Side-chain swaps in a minibinder against holo-[acyl-carrier-protein] synthase

The target is holo-[acyl-carrier-protein] synthase from unclassified Candidatus Melainabacteria.

Target sequence: MIENFFIGTDIECIKRFETIKPDDKFSEKVYTNIELEYCFKKQYPAQHLAVRFAAKEAIIKALSASGVLQVNYTDIEIRNDKNNIPTAKVNTNIMKSYKIKISLSHCEDKAIAFVLLEKVE

Starting binder sequence: QEDEEEDEFDEELASMSEEKLRFRIFVYRRMLRNNGSGSKESRKLRREYDRIVRRLREVEEERRAEDQ

Modelled complex:
Amino acid sequence: MIENFFIGTDIECIKRFETIKPDDKFSEKVYTNIELEYCFKKQYPAQHLAVRFAAKEAIIKALSASGVLQVNYTDIEIRNDKNNIPTAKVNTNIMKSYKIKISLSHCEDKAIAFVLLEKVE
Amino acid sequence: QEDEEEDEFDEELASMSEEKLRFRIFVYRRMLRNNGSGSKESRKLRREYDRIVRRLREVEEERRAEDQ
């Protein structure tokens, strides 16, 4: 039962993400277009960019713990559902065998993500 | 051609602030950790990373020389 669950977490300094600007093509190596559009509509994009990076790192850690490797940042897309709750979509065939839940938070200077991954049959 | 790609990459780096170079190094370190070693893509990432680090050191040396 518990052996089918994997966790991941990551914490990031928000200030590091202040250097990312809307016209920076490098950001496309990390974020999807949907993520960039969402973040740059916010008053303070850096915290939203940082927490999404933390989420991607946490997801990669959880997947690695389950034996899944070689997941690119852009294969992972963080969205908010109709209730403004963060969700993750991982664009790989292996995800048919997994369910994923995430929880995101930040304070003034740090962003954190938690990931629960369940391997299903 | 590969030489042409390297020239464009170097030109982009030459115009970057120290702060942008540091952020790119931070991201590249994570990409290198996430992709195993030995693949063609992994080797390209390593080469790009090394060039970014070299450029950052050049910028730091230029700043140090100005400070005298």

All complexes described here are models, and all binding outcomes are predicted from them rather than measured.

1. The R30Y mutant underperforms the starting design by a wide margin in silico. Arg30, on binder helix 2, forms salt bridges with target Glu12 and Glu57. Tyrosine still rests against target Phe53 and Glu57 but makes neither bridge, which suggests that this acidic site needs positive charge as well as bulk. The starting design remains the parent sequence, the best so far and the basis for the next mutant.

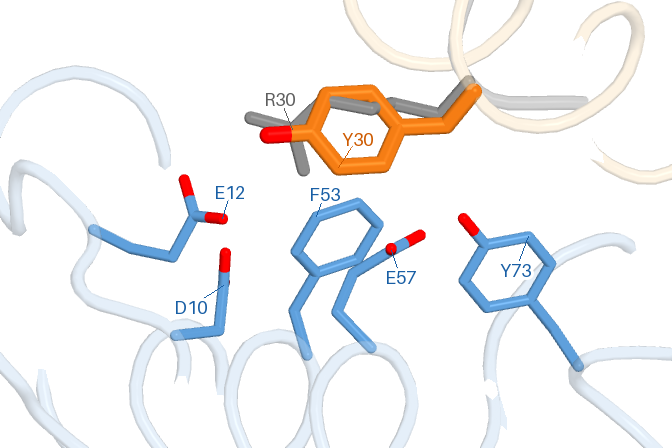
R30Y, with the old side chain in gray, the new one in orange, and target residues including Glu12, Phe53 and Glu57 in blue. Each close-up shows one of several predicted models, with close polar atoms joined by dashes; a bond that most other predictions lack is treated as absent in the text.

2. R24M performs on a par with the parent sequence and is not kept. Methionine preserves the contact of binder Arg24 with target Phe26 but gives up its salt bridge to target Asp24. The pose shifts and binder Lys20 pairs with that aspartate instead, which may offset the loss.

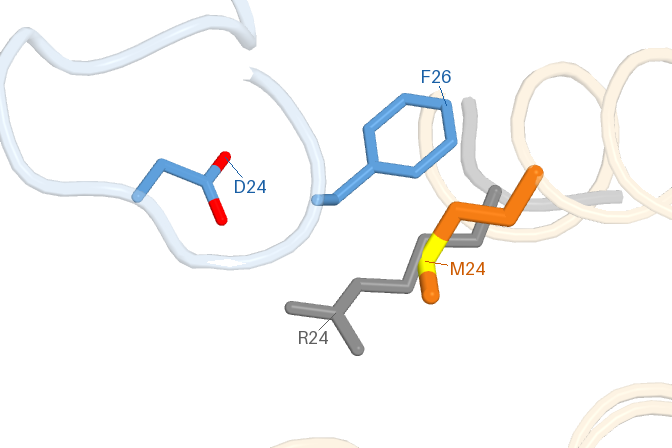
R24M beside target Asp24 and Phe26.

3. Together, V27I and N35Y leave computed performance about the same, and neither is adopted. Like valine, binder Ile27 touches target Phe26 and Val30, and it also reaches Phe53. Binder Tyr35 hydrogen-bonds to target Asn72, which the asparagine only grazed. These added contacts bring no evident benefit.

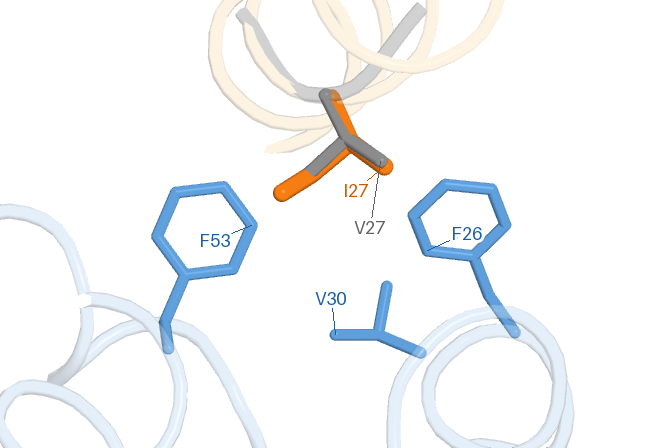
V27I with target Phe26, Val30 and Phe53.

4. The mutant carrying N34H and N35E roughly matches the parent sequence, which is retained. Binder His34 keeps the contact with target Ile60, adds one with Tyr73 and hydrogen-bonds to Glu57. Binder Glu35, like the asparagine before it, stays at the fringe near target Asn72.

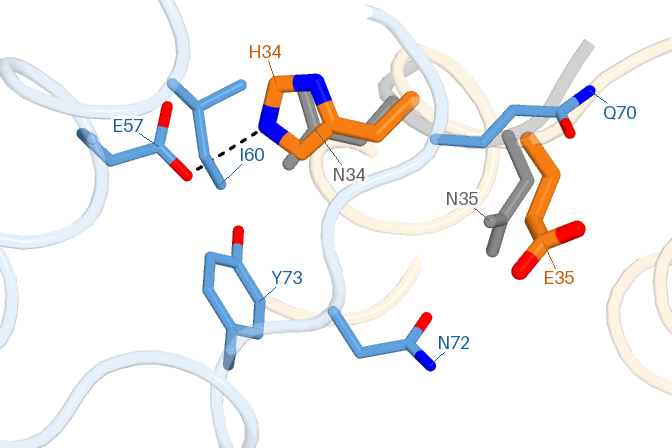
N34H and N35E near target Glu57, Ile60, Asn72 and Tyr73.

5. With F26N and R30W, the binder severely underperforms in silico. No reliable binding mode emerges, so new contacts cannot be assigned. The swaps remove both the binder ring that lay against target Arg16 and Phe53 and the charge that paired with target Glu12 and Glu57. Either loss could contribute.

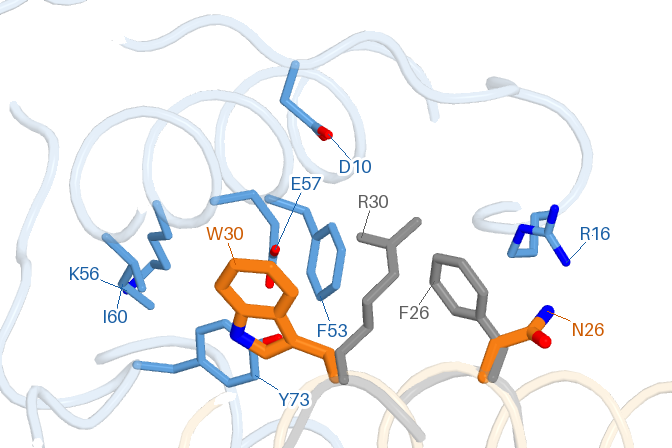
F26N and R30W laid onto the parent pose, with target Arg16, Phe53, Glu57 and Tyr73.

6. Combining F23W with F26T gives a mutant that underperforms the parent sequence in silico. Binder Trp23 retains contact with target Arg16, Phe17 and Phe26 but trades Ile20 for Phe53. Binder Thr26 finds no lasting partner, whereas phenylalanine reached target Arg16 and Phe53. The pose also moves. Lost aromatic packing at binder position 26 is a plausible cause, though the swaps are not separated.

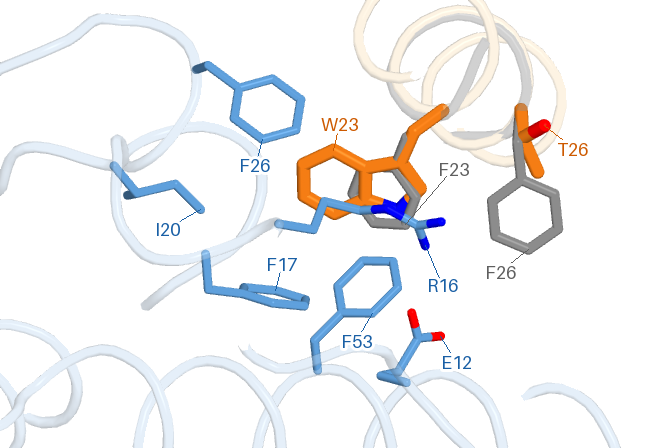
F23W and F26T, with the old binder laid onto the new pose, near target Arg16, Phe17, Ile20, Phe26 and Phe53.

7. The F26W and R30W mutant greatly underperforms in silico and cannot be placed on the target with confidence. Keeping an aromatic ring at binder position 26 thus does not rescue a design with Trp30. The missing arginine salt bridges are a likely factor, and two bulky indoles may also be hard to accommodate.

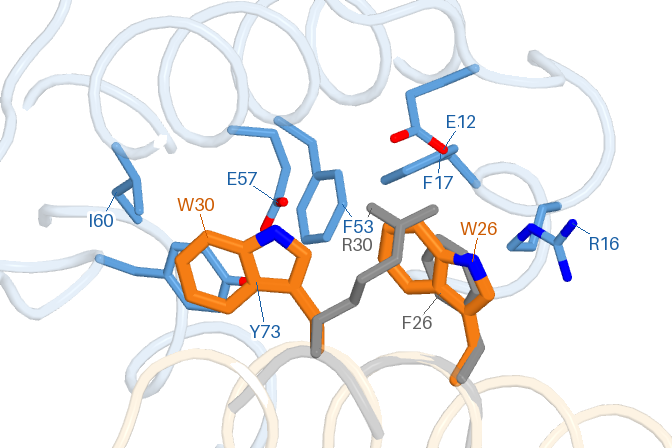
F26W and R30W superimposed on the parent pose, with target Glu12, Arg16, Phe53 and Glu57.

8. When F23Y is paired with R24F, the design underperforms heavily in silico. Binder Tyr23 stays against target Arg16, Phe17 and Ile20 but loses Phe26. Binder Phe24 touches that ring but cannot form the salt bridge to target Asp24, which binder Lys20 takes over. Since R24M tolerates the same exchange, the cost may lie in a hydroxyl entering a largely nonpolar patch, or in the rigid ring at position 24.

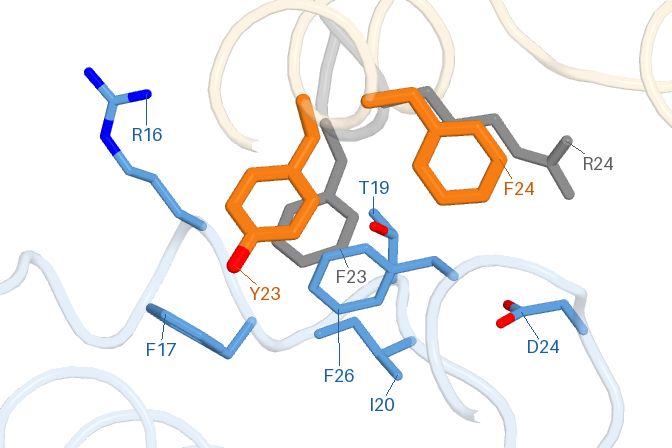
F23Y and R24F with target Arg16, Phe17, Ile20, Asp24 and Phe26.

9. K44E outperforms the parent sequence in silico and is carried forward. Neither lysine nor glutamate at this position on binder helix 3 holds a steady contact with the target, so direct contacts do not explain the gain. The charge reversal may suit target Lys25 and Lys29 at longer range. Elsewhere, binder Val27 gains target Phe53, while binder Phe23 and Asn34 draw away from target Phe26 and Ile60, respectively.

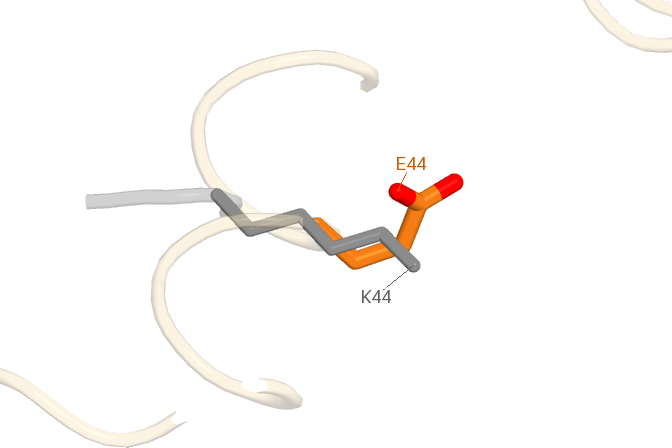
K44E, with no target residue close enough to be drawn.

10. Against the new parent sequence, R24M with N34Q underperforms in silico. Binder Gln34 hydrogen-bonds to the backbone of target Val71, where asparagine made only glancing contact. Binder Lys20 again replaces Arg24 as the partner of target Asp24, and binder Arg33 loses a salt bridge that it makes to target Glu57 in the parent. R24M alone was neutral, which casts suspicion on N34Q, although that comparison predates K44E.

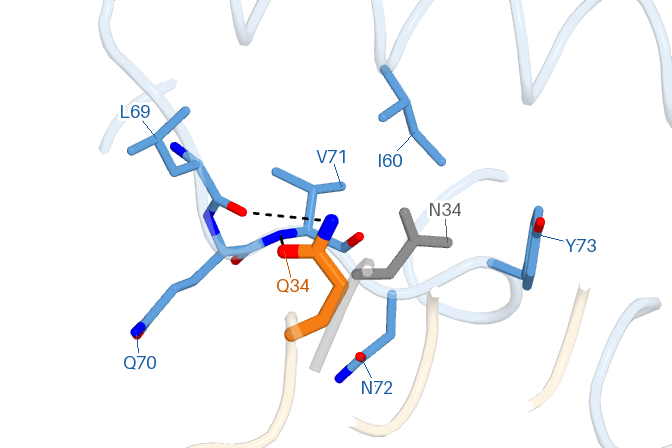
N34Q near target Ile60, Gln70, Val71, Asn72 and Tyr73.

11. K20L and E48L together make little difference in silico and are set aside. Binder residue 20 moves its contact from target Thr19 to Arg16, and Leu48 forfeits the glutamate's salt bridge to target Lys29. In the shifted pose, binder Glu19 pairs with target Arg16 and binder Phe9 meets target Lys25, while binder Tyr28 loses its packing. Gains and losses may cancel.

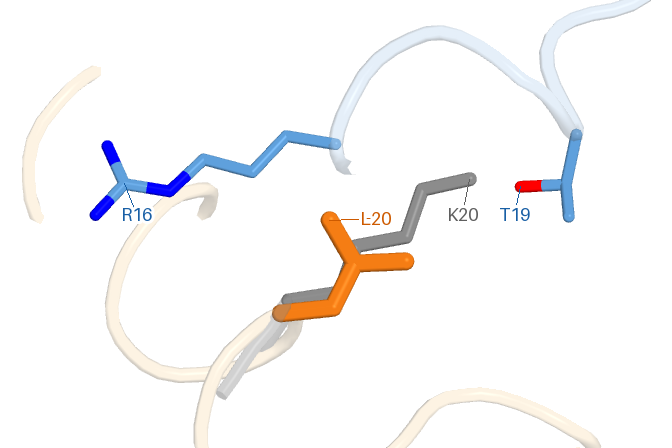
K20L near target Arg16 and Thr19, with the old binder laid onto the new pose.

12. The Y28Q and R30N mutant drastically underperforms in silico, and its placement on the target is uncertain. In the parent sequence, Tyr28 lies against target Phe26 and Lys29, and Arg30 bridges to target Glu57. Every mutant so far that lacks Arg30 fares far worse, which points to the lost charge, though removing the tyrosine ring may add to the damage.

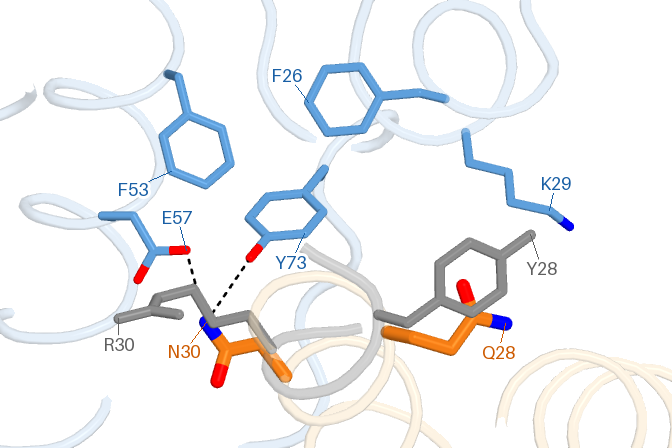
Y28Q and R30N with target Phe26, Lys29, Phe53, Glu57 and Tyr73.

13. On its own, F26H underperforms the parent sequence in silico. Binder His26 gains a hydrogen bond to target Glu57 but loses the phenylalanine's contacts with target Arg16 and Phe53. The bridge from binder Arg33 to target Glu57 also disappears. A smaller, more polar ring appears to be a poor substitute for hydrophobic packing here.

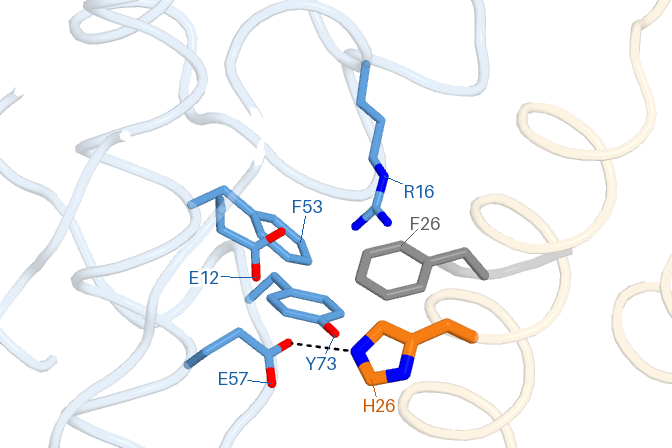
F26H beside target Arg16, Phe53 and Glu57.

14. Y28W comes out level with the parent sequence, which stays in place. The larger ring keeps target Phe26 and Lys29 and extends to Lys25. On binder helix 1, Phe9 meets target Lys25 and Glu12 hydrogen-bonds to its backbone. These gains may be balanced by two lost contacts, binder Phe26 with target Phe53 and binder Arg33 with target Glu57.

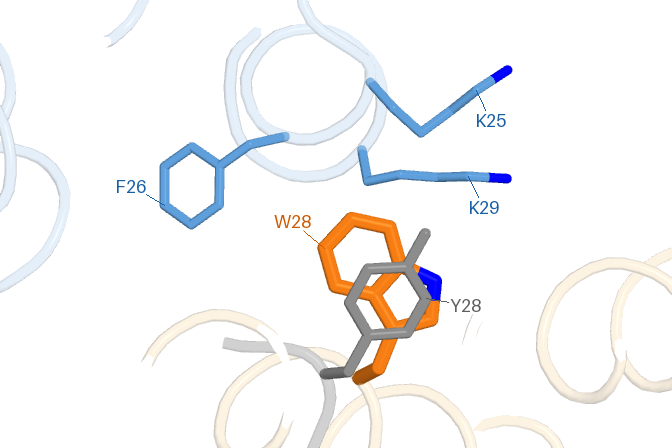
Y28W with target Lys25, Phe26 and Lys29.

15. Y28W combined with N34R outperforms the parent sequence in silico, and both swaps are kept. Where binder Asn34 only skimmed the surface, Arg34 forms a salt bridge with target Glu57, lies along Ile60 and Tyr73, and hydrogen-bonds to Tyr73. The pose shifts, with much the same changes elsewhere as for Y28W alone. Because that swap was neutral, the gain probably comes from Arg34, at least alongside Trp28. Its long chain can cover nonpolar surface while bringing a charge to the glutamate.

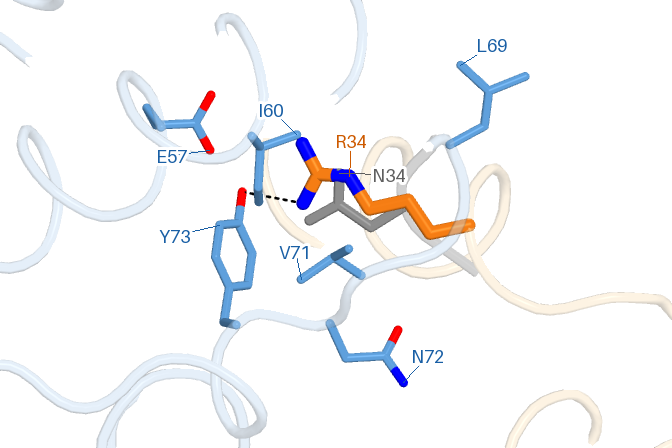
N34R with target Glu57, Ile60 and Tyr73.

16. Introducing E12I and E48G makes the binder underperform sharply in silico. Binder Ile12 removes a negative charge near target Asp24 but loses the hydrogen bond to the backbone of target Lys25. Binder Gly48 gives up salt bridges to target Lys25 and Lys29, and glycine may also destabilize helix 3. Leucine at position 48 was tolerated in mutant 11, so the lost charge alone may not explain the drop.

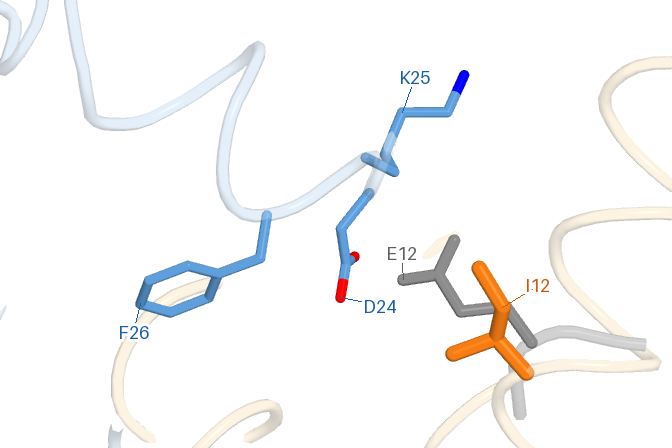
E12I near target Asp24, Lys25 and Phe26.

17. The mutant with K20A and E41Y outperforms the parent sequence in silico and replaces it. Binder Ala20 loses the lysine's hydrogen bond to target Thr19. Binder Tyr41 only brushes target Lys29 and Asn72, where glutamate had no stable contact. Neither change obviously accounts for the gain. Binder Arg24 does regain its salt bridge to target Asp24, perhaps because Lys20 no longer competes, but neither swap is tested alone.

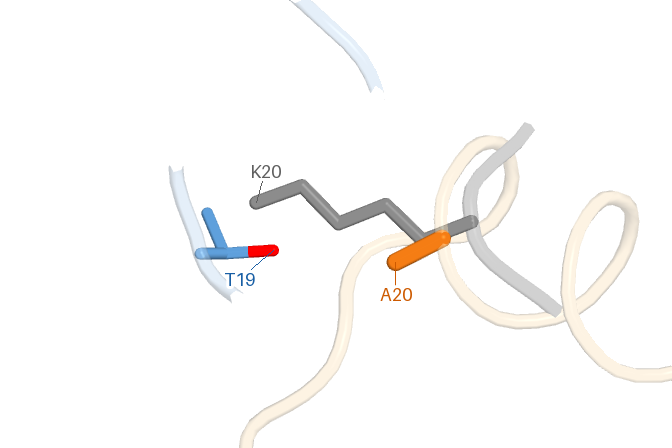
K20A beside target Thr19.

The best design overall is mutant 17, which carries K20A, Y28W, N34R, E41Y and K44E. It far outperforms the starting design in silico, and its interface is predicted with confidence.

Final binder sequence: QEDEEEDEFDEELASMSEEALRFRIFVWRRMLRRNGSGSKYSRELRREYDRIVRRLREVEEERRAEDQ

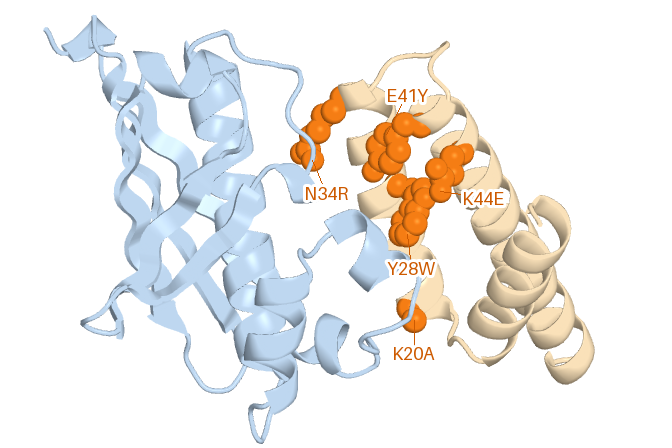
The final complex, with the target in pale blue, the binder in pale orange and the side chains that differ from the start as orange spheres.

The predictions favor a binder whose helix 2 carries the interface, with arginines at positions 30 and 34 both pairing with target Glu57. Around them they favor hydrophobic side chains: Phe23 against target Arg16, Phe17 and Phe26, Val27 against target Phe26, Phe53 and Tyr73, and Met31 against target Lys29 and Tyr73. Either tyrosine or tryptophan serves at binder position 28, beside target Phe26 and Lys29. Phenylalanine is the preferred residue among those tried at binder position 26, although it has no steady contact in the final model. Binder Arg24 pairs with target Asp24, but methionine is tolerated there in the starting design.

On the flanks, the models favor an acidic face on binder helix 3, where Glu44 and Glu48 end up pairing with target Lys29, and Glu48 with Lys25 as well. Binder Phe9 and Glu12 meet target Lys25 from helix 1. The predictions argue against replacing binder Arg30, placing small or polar residues at position 26, or removing Glu12 and Glu48 together. Larger rings at position 23 also fare poorly, though they are tested only alongside other swaps. An added hydrogen bond does not by itself ensure stronger predicted binding.